Client: The target is a cytidylate kinase family protein from Eubacteriales. What is its binding site like?

Consultant: It is a largely hydrophobic surface built from helices and strands, with several lysines and arginines alongside.

Client: Here is the target sequence: MAIITISRTCGSLGDELASYISSKLGCELITRQYALDNFFGELSEGTVARLNESAKFFVGNIPGKEMTFRDKLVNEIRMKAASSDNLVILGLGGCVILKGYPKAVHVRVTAAESTRIAATGSLYGIAADEAREVVAIGDRKHKKFVTTVFGADLTSPDLYDITVNTDRMSVEEAGTCVVELARRHDLRSKMSDSTKKNRSSDHQRREIVFKNPNEEEFARILDMYNIEWMYEPKTFPVEWDAEGNVTSALSPDFFLPKFNLYLELTTMDQKYVTRKNKKVRLVRELYPGTNVRIVYKKDFTDLASRLEQFGSAGDYDHD

And this is the starting design, a 63-residue minibinder: MTREERFRELFRLYIEYWLAKMANDGSPESEELIRRLYEQVEEAARALFPDDEDFRDFMATVR

Modelled complex:
Amino acid sequence: MAIITISRTCGSLGDELASYISSKLGCELITRQYALDNFFGELSEGTVARLNESAKFFVGNIPGKEMTFRDKLVNEIRMKAASSDNLVILGLGGCVILKGYPKAVHVRVTAAESTRIAATGSLYGIAADEAREVVAIGDRKHKKFVTTVFGADLTSPDLYDITVNTDRMSVEEAGTCVVELARRHDLRSKMSDSTKKNRSSDHQRREIVFKNPNEEEFARILDMYNIEWMYEPKTFPVEWDAEGNVTSALSPDFFLPKFNLYLELTTMDQKYVTRKNKKVRLVRELYPGTNVRIVYKKDFTDLASRLEQFGSAGDYDHD
Amino acid sequence: MTREERFRELFRLYIEYWLAKMANDGSPESEELIRRLYEQVEEAARALFPDDEDFRDFMATVR
């Protein structure tokens, strides 16, 4: 999971970095234009134009509502972050909106002024004096938006987990570092939540967001046969770097209390199977008394099919 | 119990047996649970499969 906010100086390649990470992860990129089209797309063209032109317009109320355009922006970004495995948010005060959100990593992208002027001049085919003015206006607009809408200082280092300088880093190098940081941050967050959930009633089951349809199907089958389960109750670190940072962990999909059994569901992907088998072995070695097993969907489907076959034969025979 | 209810109980016991075998850690508690569930599956299957051949065919798939 990688929820990444990107703030940048004009001409620092921050927009390029955001696009690179979004492509690498195959995830949504929330930009200003994305927000206008998708969060405010039902508004009149005149209203959308005002949102596009003026930060101050965001603090006004949506016509016919007590909520502001800022309130809607904040709510939409928070909902996207909560419902996404991977997400990139470029600008929009994302680092302020998701401040304190445990799964988010906040990134500032910058470079030396001369580098940013040169990059801007090259991008637009303009002379250095014109490029300098474009950079200055862009930086002022970025800062003014965050000040006007959120009352925050975009240049404050305290808003960010990492600052990337693209003077000497490529977009690909920076993107690799940021994605790796976000993945490590997510692993630490999951470990702090390792005791978070017990199996619950159907009401509490509706609050669980399964990662994929296979996990949801398995939970329904366990419910059908009244077998108690817990979803992702614990994360087991299994690999560390030389400095003691966790670099790999296993978060089993289910725990079955009656059987003292952790289950990891998987598809028949050979690459994933090899990696998961190694993690499961490491968990057993590092955490004595922990019983983790891999269940292939085919094995569970085959079991259910056999029970249906015998059930059909019995019903047909009327015995 | 109806025949459908008996099949549903057999399926529950069979799945619990399958999970207990998967969870087997070699402890006496684990081995005892597996043995008890197997006996419960066998008893439920006898009630559902009065023909000895059908019963044996089902029990062969349980192991």

How do they fit together?

Consultant: The binder's first helix runs across target Tyr225, Ile227, Phe259, Leu303 and Leu307, while its third helix rests against target Phe310. The structures and every effect on binding are computed, so treat them as plausible estimates rather than measurements. Each variant is compared with the parent sequence, meaning the best design up to that point.

Client: What does D57E do, in the third helix?

Consultant: Predicted affinity is essentially unchanged. Binder Asp57 only grazes target Phe310, and the longer glutamate keeps the negative charge without finding a lasting partner. The parent sequence keeps Asp57.

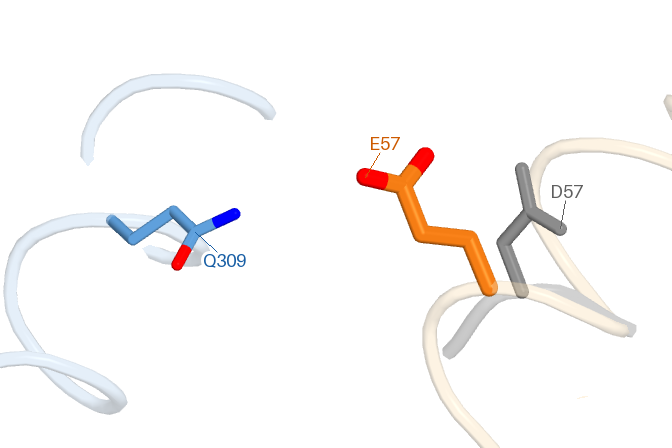
D57E is shown near target Gln309, with the old side chain in gray, the new one in orange and the target in blue. The close-ups each come from a single predicted structure, whose polar contacts are dashed; the description keeps to bonds found in a majority of the models.

Client: How about I15S, in the first helix?

Consultant: Predicted affinity decreases sharply. Binder Ile15 nestles against target Tyr225, Ile227 and Leu307, whereas the serine variant has no reliable placement. A small polar side chain probably leaves that greasy patch unfilled, so Ile15 stays.

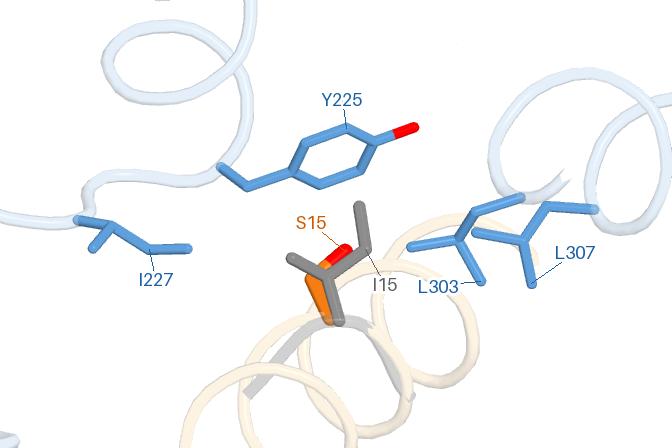
I15S is overlaid on the parent's pose, with target Tyr225, Ile227, Leu303 and Leu307.

Client: And E16P, next door?

Consultant: There is a large decrease in predicted affinity. Binder Glu16 forms a salt bridge with target Lys258 and leans on Phe259. With proline, the binding arrangement is uncertain. Proline removes the charge and lacks the backbone hydrogen a helix needs, and either could contribute. Glu16 is retained.

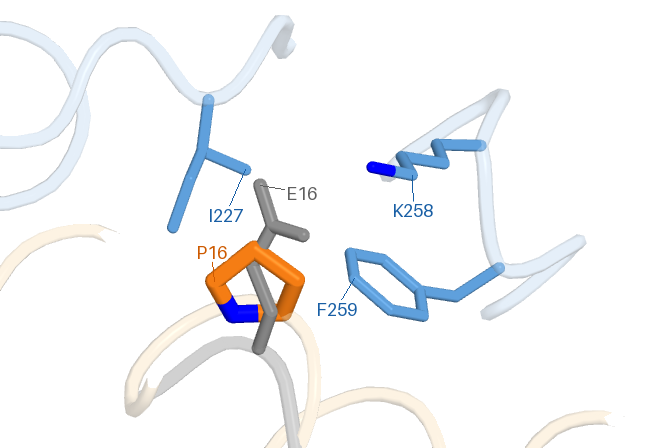
E16P is superimposed on the parent's pose beside target Ile227, Lys258 and Phe259.

Client: What happens with R8V+W18M, both in the first helix?

Consultant: Predicted affinity decreases, and neither mutation is kept. Binder Arg8 brushes target Met224 and Tyr225, while binder Trp18 lies against target Leu303. The variant cannot be placed with confidence. Losing the broad tryptophan ring may matter, as may valine's weak preference for helices, but the pair does not separate these effects.

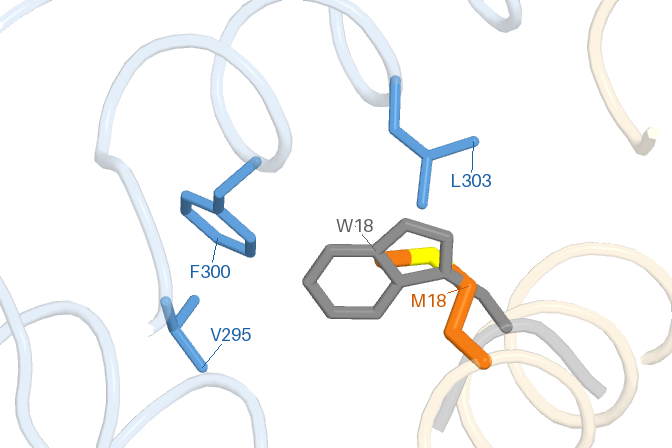
W18M appears with target Val295, Phe300 and Leu303.

Client: What about L19V?

Consultant: It decreases predicted affinity greatly. From the first helix, binder Leu19 reaches target Ile227, Leu256 and Phe259, and no dependable complex emerges with valine. Although still hydrophobic, valine is shorter and branches nearer the backbone, so it may fail to span that hollow. Leu19 remains.

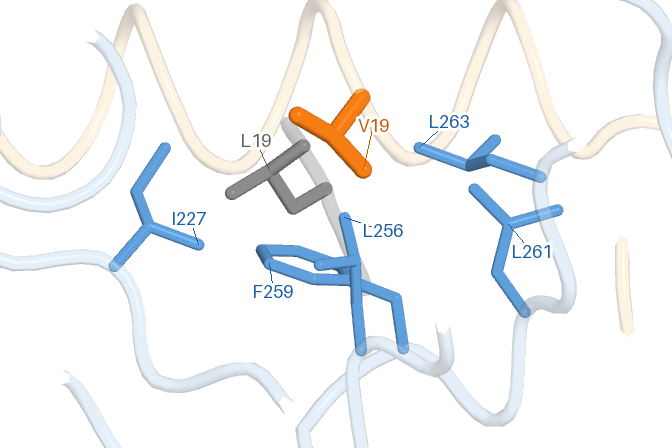
L19V is drawn among target Ile227, Leu256, Phe259, Leu261 and Leu263.

Client: Back at position 16, how does E16R fare?

Consultant: Predicted affinity decreases, so the parent sequence stands. The variant's contacts are uncertain, but arginine would put a positive charge where binder Glu16 pairs with target Lys258. Together with the proline result, this suggests that the salt bridge is useful, and that proline carries an extra structural cost.

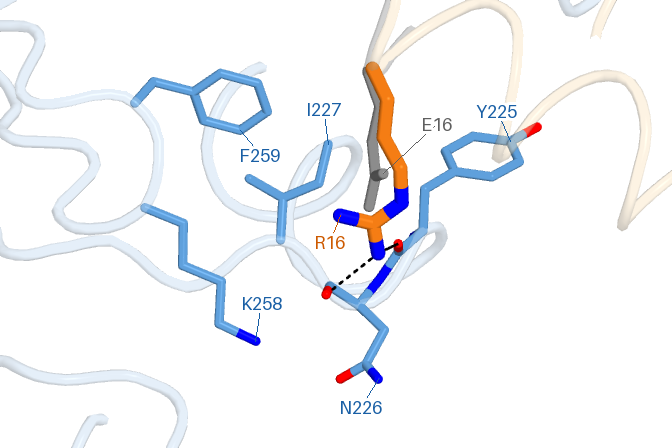
E16R is shown with target Tyr225, Asn226, Ile227, Lys258 and Phe259.

Client: What does Y14W do, also in the first helix?

Consultant: Predicted affinity increases. Binder Tyr14 contacts target Leu303 and Leu307, while tryptophan lies against Arg306, Leu307 and Phe310. Its larger ring system plausibly covers this target helix better, meeting both an aromatic ring and a long arginine side chain. Trp14 joins the parent sequence.

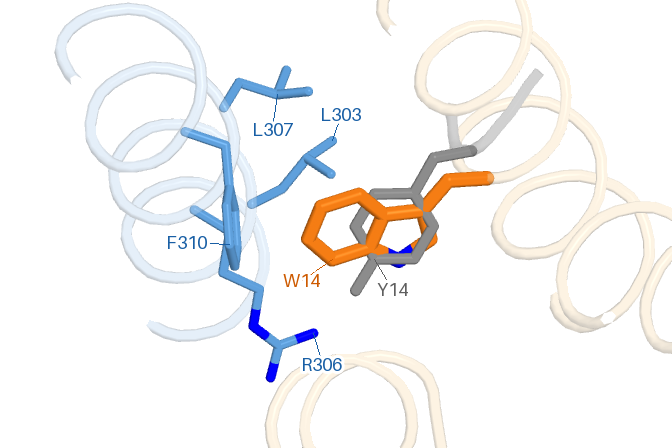
Y14W is seen beside target Leu303, Arg306, Leu307 and Phe310.

Client: And M22I, near the end of that helix?

Consultant: This increases predicted affinity and is carried forward. Like methionine, binder Ile22 touches target Val295 and makes a backbone hydrogen bond to Arg293, but it also presses against that arginine. Elsewhere, binder Leu33 now meets target Phe259. The stiffer, branched side chain may sit more snugly on the target strand.

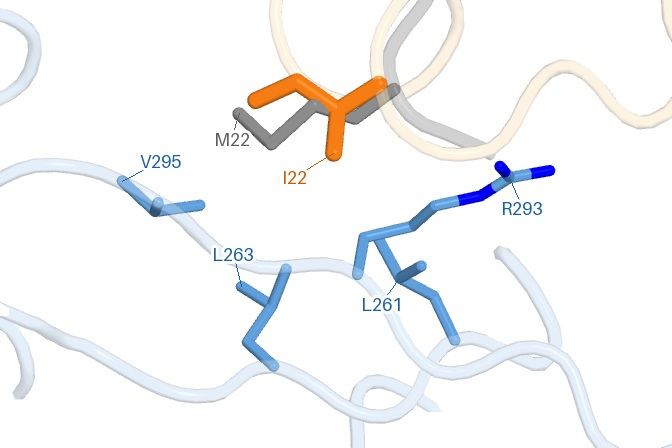
M22I appears with target Leu261, Leu263, Arg293 and Val295.

Client: What comes of I22E+D25R?

Consultant: Predicted affinity decreases steeply, and both mutations are dropped. Binder Ile22 rests on target Arg293 and Val295, while binder Asp25, in the following loop, only skims Arg293. The variant has no trustworthy pose. Glutamate may be poorly accommodated against the nonpolar valine, or the new arginine may repel Arg293, but neither explanation is isolated.

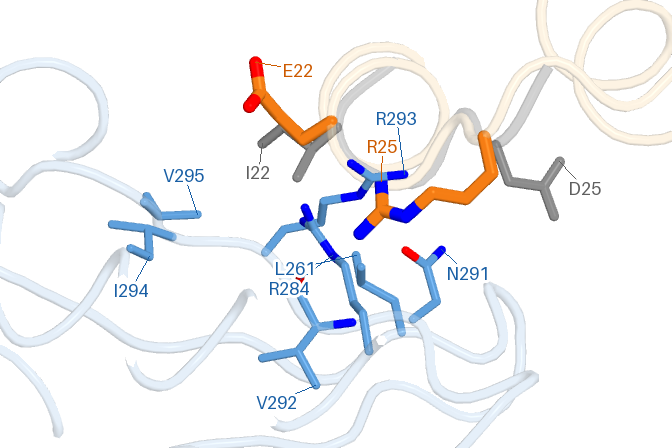
I22E+D25R is overlaid on the parent's pose, with target Leu261, Arg284 and Asn291 through Val295.

Client: How about T61A, in the third helix?

Consultant: The result is an increase in predicted affinity. Binder position 61 keeps its backbone hydrogen bond to target Arg306, but its packing shifts from Arg306 to Phe310. Binder Trp18 also gains contact with target Phe300. Alanine is small and favors helices, which may let this region settle more comfortably. The parent sequence takes Ala61.

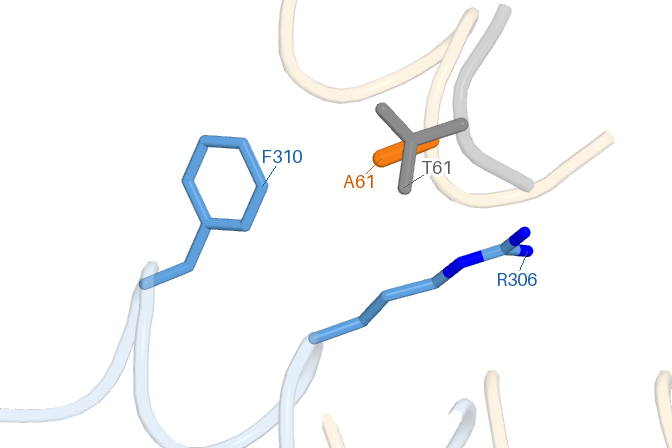
T61A is drawn next to target Arg306 and Phe310.

Client: What does F49Y do, in the loop before that helix?

Consultant: Predicted affinity stays about level. Binder Phe49 sits against target Phe310, whereas tyrosine, with its added hydroxyl, only brushes Phe310 and Ala313. Close packing from this loop therefore seems to matter little. Phe49 stays.

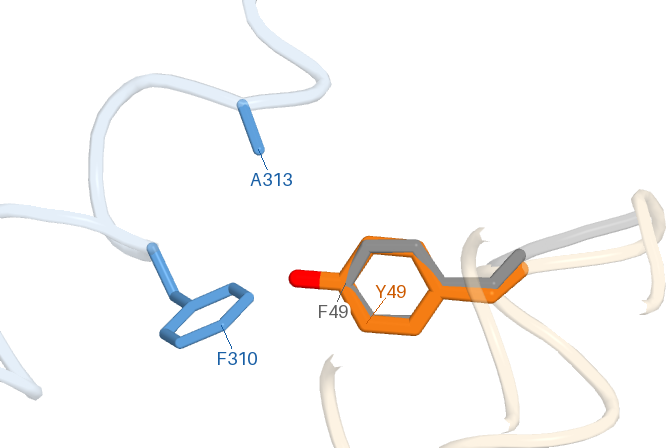
F49Y is shown near target Phe310 and Ala313.

Client: And I15T+A20V, in the first helix?

Consultant: Predicted affinity decreases by a wide margin, so neither is adopted. Binder Ile15 covers target Tyr225, Ile227 and Leu307, and binder Ala20 faces target Phe259. Where the variant sits is unclear. Threonine, like serine, is smaller and more polar than isoleucine and may suit the patch poorly, though valine could also crowd Phe259.

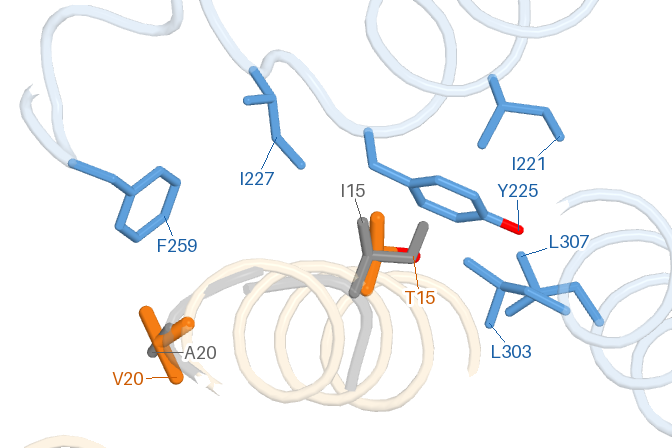
I15T+A20V appears among target Ile221, Tyr225, Ile227, Phe259, Leu303 and Leu307.

Client: What happens with A61L?

Consultant: It decreases predicted affinity. Leucine preserves both the backbone hydrogen bond to target Arg306 and the contact with Phe310, but binder Trp14 loses its own contact with Phe310. Since alanine also outperforms threonine, extra bulk here probably disturbs neighboring packing. Ala61 is retained.

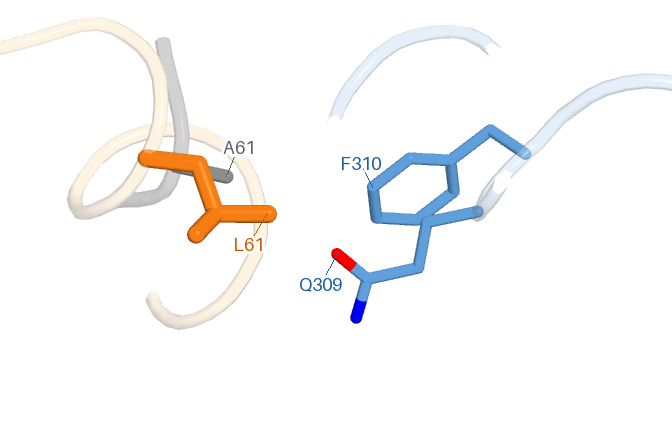
A61L is seen with target Gln309 and Phe310.

Client: Returning to position 57, what about D57A?

Consultant: There is no appreciable change in predicted affinity. Alanine, like binder Asp57, makes only glancing contact with target Phe310. Neither lengthening the acid nor removing its charge has much effect, suggesting a peripheral position. The parent sequence is unaltered.

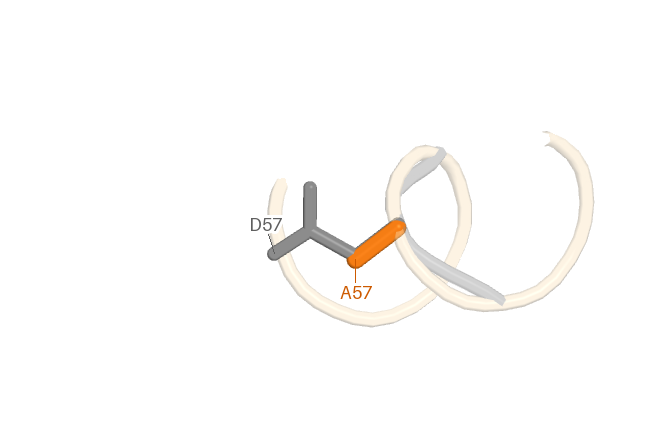
D57A is shown with the parent binder overlaid on the new pose and no target residue near enough to draw.

Client: How does F7Q+R8F fare, early in the first helix?

Consultant: Predicted affinity increases, and both mutations enter the parent sequence. Binder Phe7 hardly reaches target Phe310, whereas Gln7 rests on target Gly311. Binder Arg8, which by now hydrogen bonds to the backbone of target Met224 and contacts Tyr225, gives way to a ring lying against target Lys190 and Tyr225. Binder Glu5 also picks up target Met191. The broader packing may outweigh the lost hydrogen bond, but neither mutation can be credited alone.

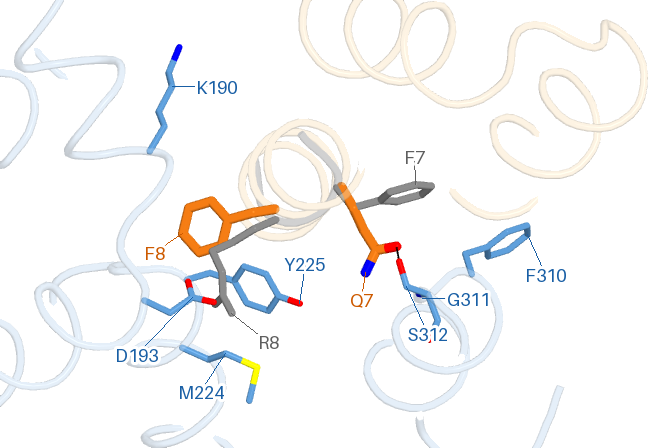
F7Q+R8F is shown with the parent binder overlaid on the new pose, near target Lys190, Met224, Tyr225, Phe310 and Gly311.

Client: What does F11H+L33Q do?

Consultant: Predicted affinity decreases, and the pair is set aside. In the first helix, binder Phe11 contacts target Tyr225, Leu307, Phe310 and Gly311. Histidine keeps Tyr225 and Leu307 and adds a hydrogen bond to Tyr225. In the second helix, binder Gln33 meets target Phe259 more fully than Leu33 does, and elsewhere binder Gln7 gains hydrogen bonds to the backbone of target Phe310 and Gly311. These gains may not repay the lost hydrophobic coverage, though the two mutations are not tested separately.

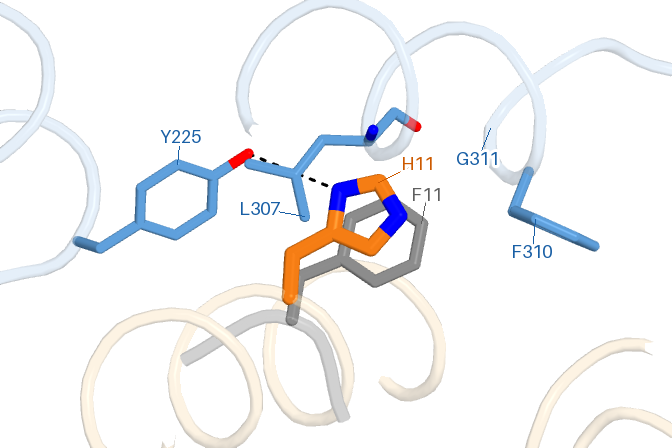
F11H is drawn with target Tyr225, Leu307, Phe310 and Gly311.

Client: Which design is best overall?

Consultant: The one carrying F7Q+R8F+Y14W+M22I+T61A. Its predicted affinity is far higher than the starting design's, and its interface is modelled with confidence.

Its sequence is: MTREERQFELFRLWIEYWLAKIANDGSPESEELIRRLYEQVEEAARALFPDDEDFRDFMAAVR

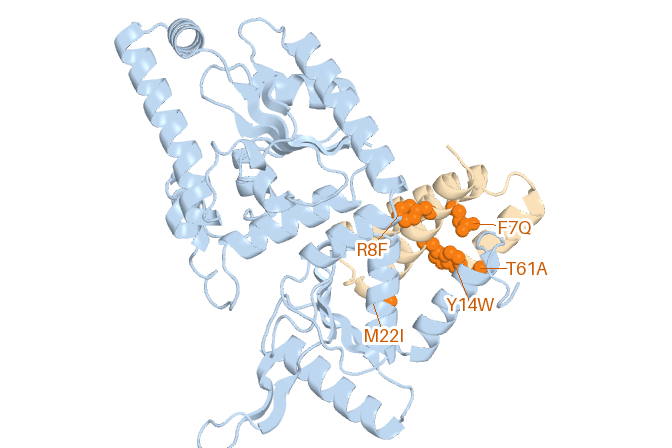
The whole final complex has the target in pale blue and the binder in pale orange, with side chains that differ from the start as orange spheres.

Client: So what does this target want from a binder?

Consultant: The predictions favor an intact first helix with a substantial hydrophobic face. Binder Ile15 and Leu19 form its center, covering the area around target Ile227. Aromatic rings surround them: binder Phe11 between target Tyr225 and Phe310, binder Trp14 along the helix bearing target Leu307, and binder Trp18 toward target Phe300 and Leu303.

Toward the edges of the binder, they favor Glu16 opposite target Lys258, the branched, nonpolar Ile22 against target Val295, a small Ala61 beside target Phe310, and Gln7 with Phe8 as a pair. Binder positions 49 and 57 tolerate the substitutions tried.

They disfavor a small polar residue at binder position 15, a shorter side chain at 19, proline or a positive charge at 16, and bulk at 61. Greater polarity at 11, losing the ring at 18, enlarging 20 and placing a charge at 22 also look unfavorable, though that evidence comes only from paired mutations.